# Side-chain changes in a minibinder against an Ignavibacteria response regulator

The target, a response regulator from an Ignavibacteria bacterium, had the sequence: MKRKKILLVEDEKAIQILIVYNLKKFGLEVELKENAESALEYLNHQTDYPDLIISDVLLPGMNGVNFCKVLKNTSEISEIPFILLSSVDYDFYRDGAASAGADLFMTKPFRIKDFLNAINELGIN

The starting design, a 73-residue minibinder, had the sequence: QEDPIDQVMDMFMEILSNGKQSPEEFEQFIDIIERAIEAMERSKDADEEEIKALQEILEWLKQRLEREEARSQ

Computed backbone of the complex, before any changes:
């Protein structure tokens, strides 16, 4: 695979549009899921895992912190970098993200350039 | 200088996170994006993915404005 691939877990259409556009413009492929459960099903059927997982914390069903914890305890998937996005900078979510093993926690709003720079620093592009 | 579409995307992020824009501000945004799409559609160098992204943002804003106007009536 010549392009890096992102699994994005986001249920809000407007945020999907924003992130997908910017990731594709940055030269990345994007697989979009609207909840953690469908993302887990997708991952179970892959022979070629994504290079980065980005998830909102607040999701219908399983929240993103718990989703991160599940993946970080799953052997081959645990090494994939994981970014959590949140509308609130509340210590509970930030501490929870760190405990779950998230590689980065970002609060909205964020500058698109800062978001892309963070991805670049994780070695994805 | 920032790419004009990057400026639109930054403004869109503010709308999504803040939600305090007036109906008039939404209308101004919609107009800006509509004019940008028209200009890009006339351009030989127009990026089809950029146009599609702006069209999706435009549709979202129009739906949001309709909900805000219905609520205030």
């Amino acid at each position: 695979m010549k392009r890096k691939k992102i699994l994005l877990v986001e249920d809000e259409k407007a945020i999907q549009i924003l992130i997908v556009y910017n990731l594709k413009k940055f030269g990345l492929e994007v697989e979009l899921k609207e909840n953690a459960e469908s993302a887990l099903e997708y991952l179970n059927h892959q022979t070629d895992y994504p290079d980065l997982i980005i998830s909102d914390v607040l999701l219908p069903g399983m929240n993103g912190v718990n989703f991160c914890k599940v993946l970080k305890n799953t052997s081959e998937i645990s090494e994939i970098p994981f970014i959590l996005l949140s509308s609130v900078d509340y210590d509970f979510y930030r501490d929870g993200a760190a405990s779950a093993g998230a590689d980065l926690f970002m609060t909205k709003p964020f500058r698109i350039k800062d978001f892309l720079n963070a991805i670049n620093e994780l070695g994805i592009n | 200088q920032e790419d004009p579409i990057d400026q639109v995307m930054d403004m869109f992020m503010e709308i999504l996170s803040n939600g305090k824009q007036s109906p008039e501000e939404f209308e101004q945004f919609i107009d800006i994006i509509e004019r940008a799409i028209e200009a890009m559609e006339r351009s030989k160098d127009a990026d089809e993915e950029e146009i599609k992204a702006l069209q999706e943002i435009l549709e979202w804003l129009k739906q949001r404005l309709e909900r805000e106007e219905a609520r205030s009536q």

The site comprised a helical stretch of the target, including A14, I15, I17, L18, Y21 and K25, and a second segment from K108 to I112. Binder helix 1 lay against both, while helix 3 touched only the former. All structures and binding outcomes described here were predicted by computer, and none was measured. Mutations always refer to the binder.

## 1. E2S+E50K

Binder E2, in a loop, had no steady contact, while E50, in helix 3, packed against and hydrogen-bonded to target Y21 and formed a salt bridge with K25. The mutant was predicted to bind less avidly than the starting design, which was retained. No reliable pose emerged. Placing lysine opposite K25 plausibly turned attraction into repulsion, although E2S may have contributed.

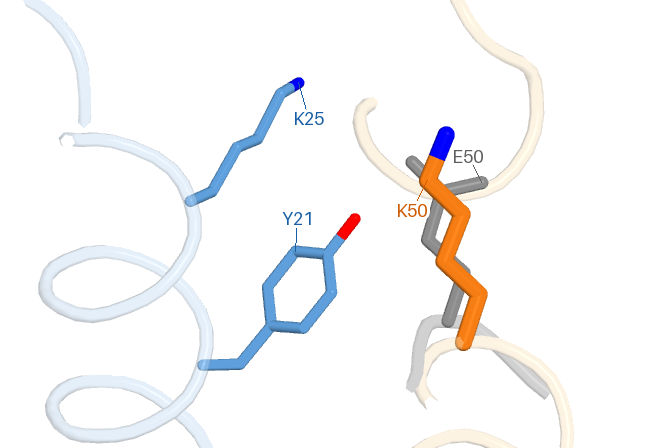
E50K beside target Y21 and K25, with the old side chain gray, the new one orange and target residues blue. The close-ups each come from a single predicted structure, whose polar contacts are dashed; the description keeps to bonds found in a majority of the models.

## 2. D10Y+W60Y

Binder D10, in helix 1, hydrogen-bonded to the backbone of target I112, and W60, in helix 3, rested on A14. The computed effect on binding was favorable, and both mutations were carried forward. In a shifted pose, Y10 covered target P109, F110 and R111, while Y60 packed on K13 and A14 and hydrogen-bonded to E12. Binder D6 left target K25 for R111 and the I112 backbone. Either tyrosine may have helped, one by covering the loop and the other through its hydroxyl.

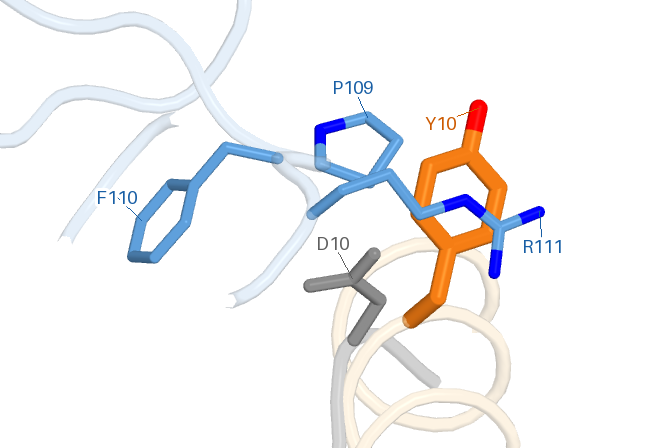
D10Y with target P109, F110 and R111, the old binder laid onto the new pose.

## 3. I5L+Y10N

In helix 1, I5 packed on target L18 and Y21, and Y10 on P109, F110 and R111. In the prediction, the mutant looked like a large step backward and was dropped. It could not be placed with confidence, so no particular contact could be blamed. Altering two packing residues together may have unsettled the helix's seat.

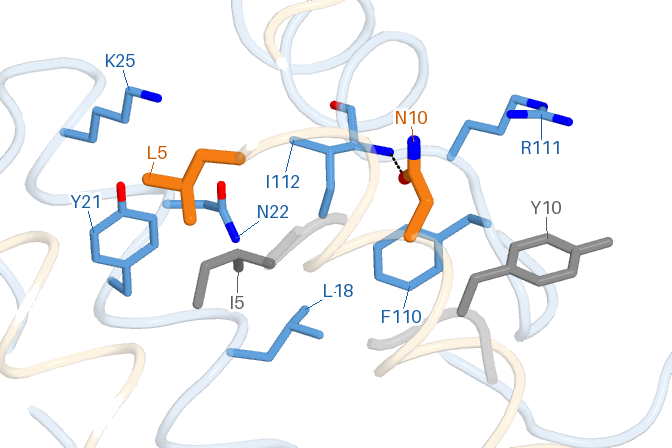
Y10N and I5L with target L18, Y21, N22, K25 and F110 to I112.

## 4. E50K+R64S

In helix 3, E50 now only packed on target Y21, and R64 formed a salt bridge with E12. The mutant was expected to bind far less avidly than the best design so far and was discarded. K50 kept the packing but sat near the like charge of target K25, while S64 made no steady contact. Both changes probably spoiled the charge match along this helix.

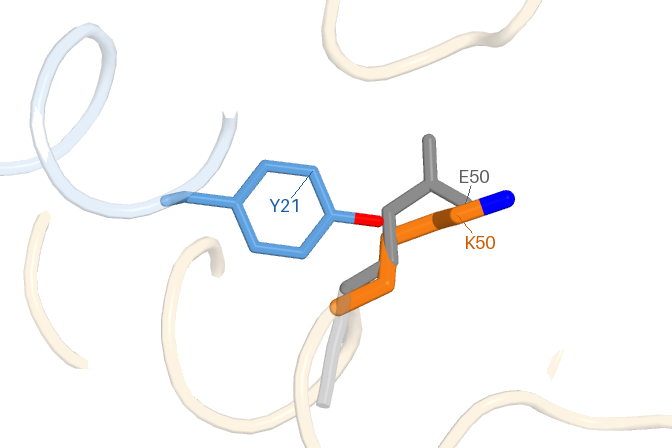
E50K beside target Y21.

## 5. E14L+A53Y

Binder E14, in helix 1, grazed target P109, and A53, in helix 3, packed on Y21. The predicted effect was strongly unfavorable, and neither mutation was kept. No dependable pose was obtained. Tyrosine may have been too long for the space beside Y21, but the leucine could not be ruled out.

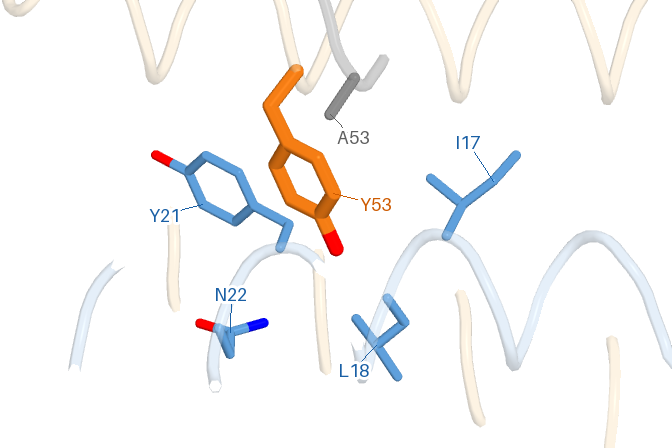
A53Y with target I17, L18, Y21 and N22.

## 6. M9Q+D45N+A53H

Binder M9, in helix 1, packed on target L18, F110 and I112, the loop residue D45 had no steady partner, and A53 touched Y21. The modelled mutant looked like an improvement and became the best design so far. Q9 kept L18 and I112 and added a hydrogen bond to N22, H53 spread across I17, L18 and Y21, and N45 stayed clear. Although binder I5 lost its packing, the new amide pairing and the ring's wider coverage may have compensated.

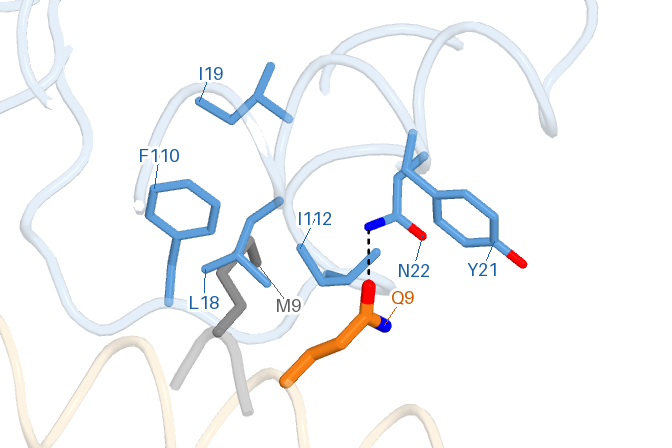
M9Q with target L18, I19, Y21, N22, F110 and I112.

## 7. D31E+H53L

Binder D31, in helix 2, made no steady contact, whereas H53 lay on target I17, L18 and Y21. The mutant was predicted to bind more weakly and was set aside. E31 remained off the interface, L53 reached only Y21, and a salt bridge from binder D47 to target K25 disappeared. A flat ring apparently fitted this patch better than a more hydrophobic, branched chain.

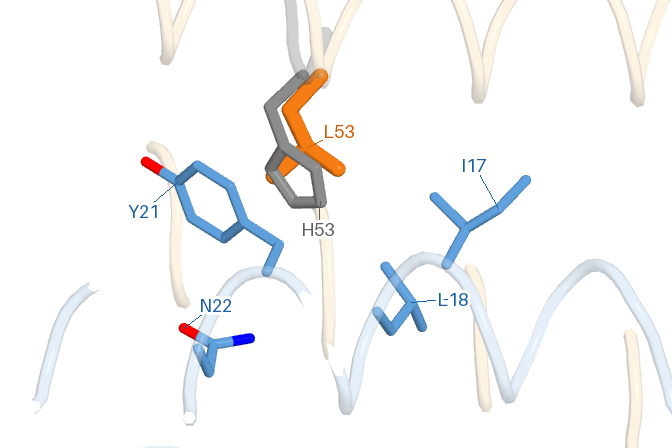
H53L with target I17, L18, Y21 and N22.

## 8. Y10N+E69K

Binder Y10 covered target P109 to R111, and E69, in helix 3, had no steady partner. The computed effect was essentially null, so the design stayed unchanged. N10 packed on R111 and hydrogen-bonded to the I112 backbone, while K69 stayed clear. The hydrogen bond may have offset the lost ring, and Y10N alone now seemed an insufficient explanation for step 3.

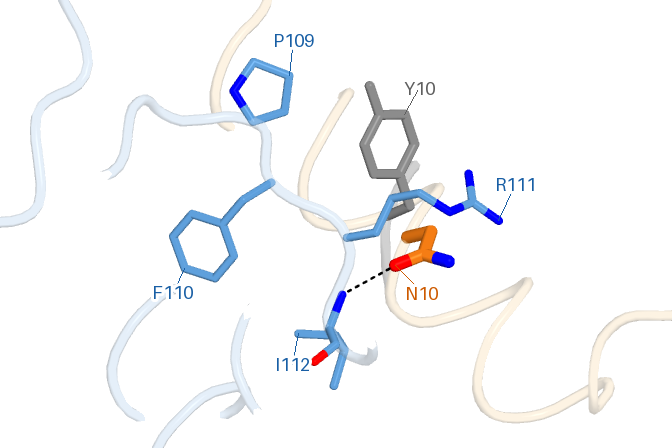
Y10N with target P109 to I112.

## 9. F12V+S17T

In helix 1, F12 packed on target A14 and L18, and S17 only brushed K108 and P109. The mutant looked like a gain in predicted binding, and both mutations were adopted. V12 touched only L18, while T17 packed on S87 and K108. Binder M13, L16 and I57 gained target I15, E12 and I17, respectively. Removing the ring may have let the helices settle closer, or threonine's extra methyl may have improved the packing.

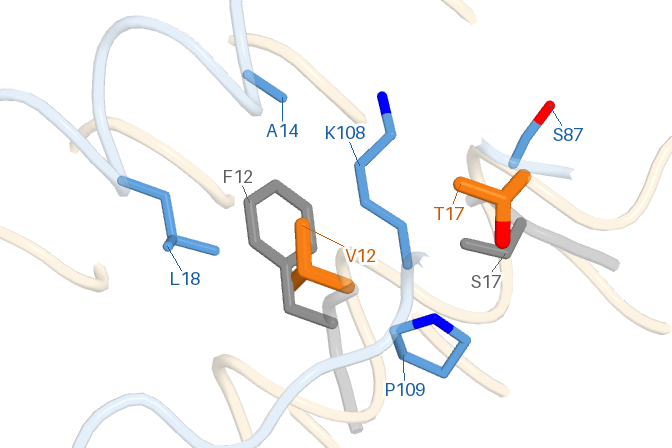
S17T and F12V with target A14, L18, S87, K108 and P109.

## 10. Y60M+R64Q

Binder Y60 packed on target K13 and A14 and hydrogen-bonded to E12, which also formed a salt bridge with binder R64. The mutant was expected to bind less avidly and was not retained. M60 packed on K13, A14 and I17, but Q64 scarcely reached E12. Losing both polar links to that glutamate probably outweighed the added packing.

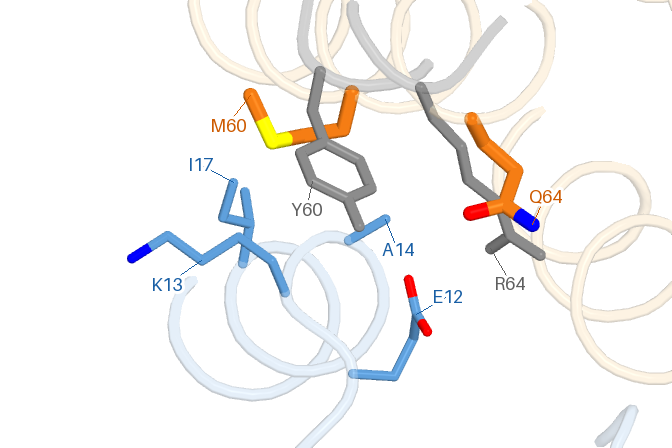
Y60M and R64Q with target E12, K13, A14 and I17.

## 11. Q9I+Y10A

Binder Q9 packed on target L18 and hydrogen-bonded to N22, while Y10 lay over P109 to R111. The effect on predicted binding was severely unfavorable, and the pair was rejected. No convincing pose resulted. Isoleucine's side chain could not hydrogen-bond to N22, and alanine offered the loop neither a ring nor a polar group, so either loss may have mattered.

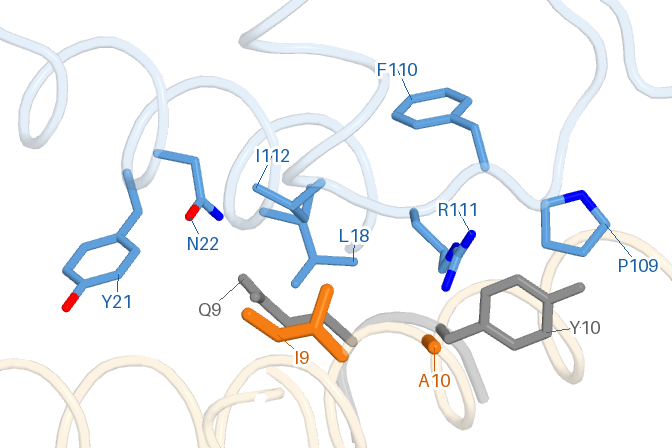
Q9I and Y10A with target L18, Y21, N22 and P109 to I112.

## 12. Q9S+M13V+E56Q

Binder Q9 contacted target L18 and N22, M13 packed among I15, L18, P109 and F110, and E56, in helix 3, rested on I17. Computationally, the mutant looked like a major setback and was abandoned. Its placement was uncertain. Shortening positions 9 and 13 plausibly hollowed out the center of the interface, although the three effects could not be separated.

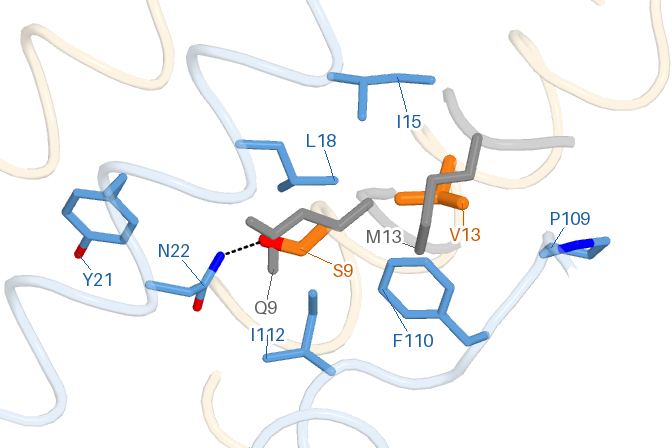
M13V and Q9S with target I15, L18, Y21, N22, P109, F110 and I112.

## 13. I15F+L16V

In helix 1, binder I15 had no steady contact, and L16 packed on target E12 and I15. The mutant was predicted to bind more avidly and replaced the best design so far. V16 kept both partners and added A14, binder M13 regained target K108, and binder V12 lost L18. The shorter valine may have allowed a closer fit. F15 stayed off the target, so any contribution from it was presumably indirect.

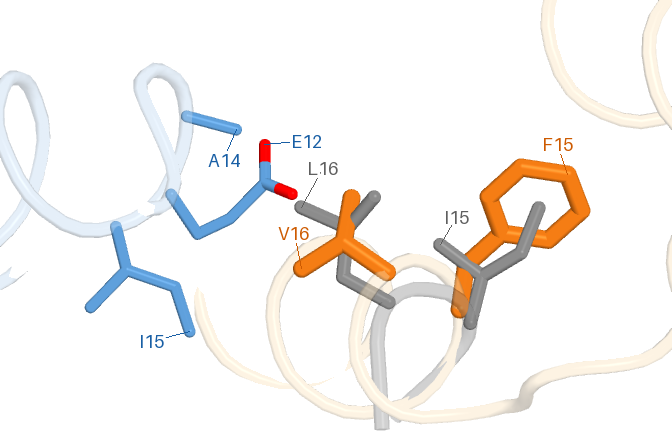
L16V and I15F with target E12, A14 and I15.

## 14. I5L+P23A

Binder I5 packed on target Y21, and P23, in helix 2, lay outside the interface. The computed effect was about neutral, and neither mutation was taken up. L5 barely reached Y21, A23 made no steady contact, and binder D6 regained a salt bridge with target R111. That bridge may have offset the looser packing, or the packing may have mattered little.

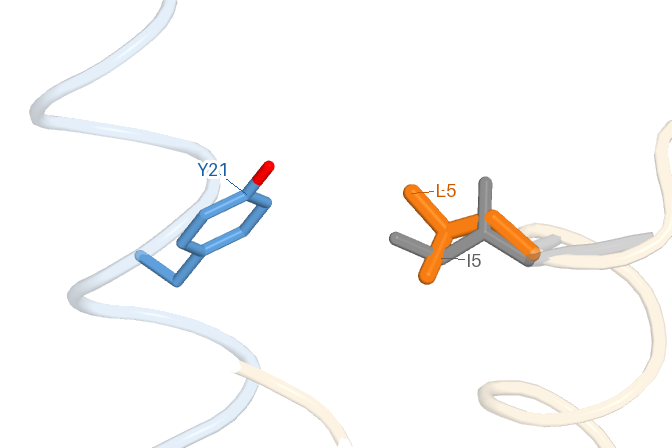
I5L beside target Y21.

## 15. I5L+R42N

Again I5 started against target Y21, while R42, in helix 2, had no steady partner. In the prediction this looked like a wash, leaving the design as it was. L5 once more only grazed Y21, and N42 stayed clear. With no compensating bridge this time, close packing at position 5 seemed dispensable in this design.

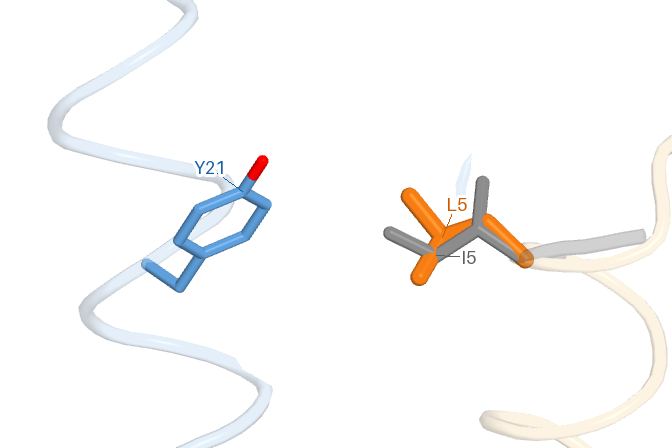
I5L with target Y21.

## 16. I5R+V12L

Binder I5 rested on target Y21, and V12 only skimmed A14. The mutant was expected to bind much less avidly and was discarded. R5 made no steady contact, L12 packed on A14 and L18, and binder V16 lost target E12. Renewed bulk at position 12 may have displaced helix 1, or arginine may have been unwelcome near a site bearing K25 and R111.

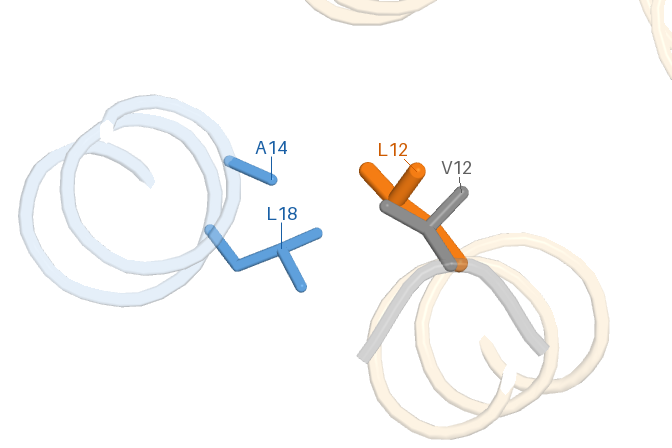
V12L with target A14 and L18.

## 17. E49F+I57Y

In helix 3, E49 lightly touched target Y21, and I57 packed on I17. The predicted effect was markedly unfavorable, and both mutations were dropped. F49 still hardly touched Y21, while Y57 reached L18 as well as I17. The contacts did not explain the loss.

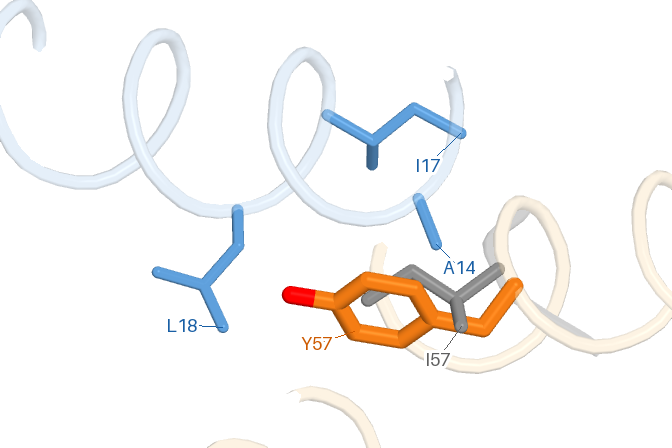
I57Y with target A14, I17 and L18.

## 18. Y10N+H53V

Binder Y10 lay on target P109 to R111, and H53 on I17, L18 and Y21. The modelled mutant looked like a step backward and was not kept. N10 again packed on R111 and hydrogen-bonded to the I112 backbone, whereas V53 retained only Y21. Because Y10N had been tolerated in step 8 and L53 had lost the same partners in step 7, removing the histidine was the likelier cause.

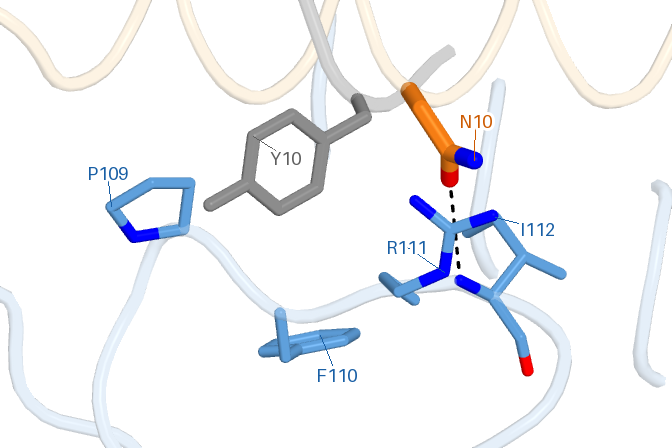
Y10N with target P109, F110, R111 and I112.

## 19. Y10D+Y60E

Binder Y10 covered target P109 to R111, while Y60 packed on K13 and A14 and hydrogen-bonded to E12. The mutant was predicted to bind about as well as the best design so far, which was retained. D10 formed a salt bridge with R111 and a hydrogen bond to the I112 backbone. E60 packed on K13, A14 and I17 but approached the like charge of E12. A gain at one position may have cancelled a loss at the other, or neither ring was essential.

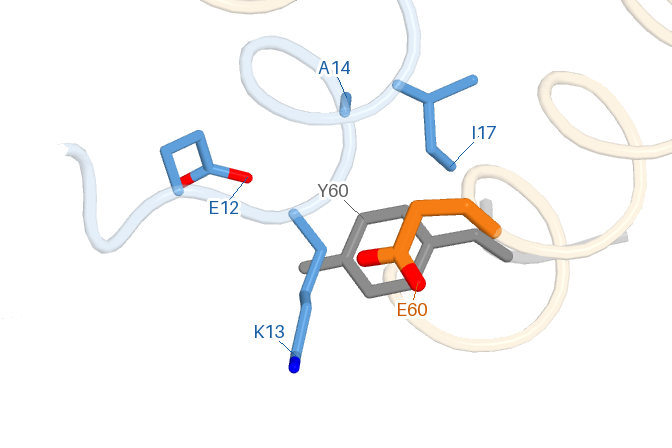
Y60E with target E12, K13, A14 and I17.

## What the predictions favored

The best design overall came from step 13 and carried M9Q+D10Y+F12V+I15F+L16V+S17T+D45N+A53H+W60Y. It had a confidently modelled interface and was predicted to bind far better than the start.

Its sequence was: QEDPIDQVQYMVMEFVTNGKQSPEEFEQFIDIIERAIEAMERSKNADEEEIKHLQEILEYLKQRLEREEARSQ

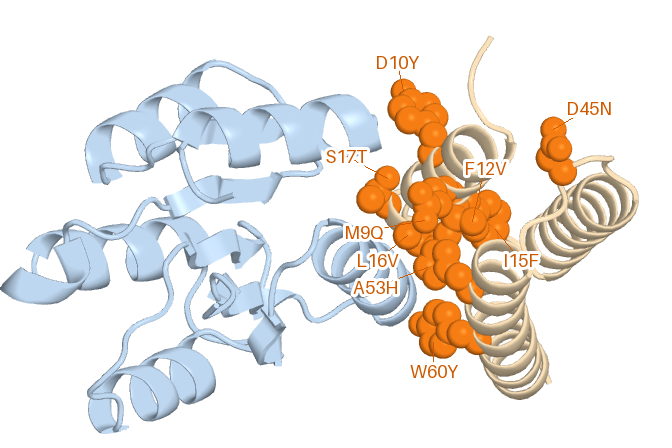
The final complex, with the target pale blue, the binder pale orange and side chains that differ from the start as orange spheres.

Since mutations always came in groups, the preferences of single positions remained inferences. On binder helix 1, the predictions favored a long hydrophobic side chain at 13, where methionine bridged target I15 and L18 to K108, P109 and F110. Beside it, they favored glutamine at 9 to pair with target N22, and compact, branched residues at 12, 16 and 17. Position 10 accepted either tyrosine over the target loop or, in later designs, asparagine or aspartate bonded to the I112 backbone.

On helix 3, they favored histidine at 53 across target I17, L18 and Y21, with binder E56 and I57 against I17. Tyrosine at 60 suited target E12, K13 and A14, though it was not indispensable. Opposite charges ringed this core, with binder E2, E50 and R64 facing target R111, K25 and E12, respectively.

The changes to avoid were those that accompanied predicted losses: positive charge at 5 or 50, removal of the arginine at 64, leucine, valine or tyrosine at 53, and loss of Q9 or M13. Added bulk at 12, 49 or 57 was also suspect, since touching more of the target did not reliably improve predicted binding.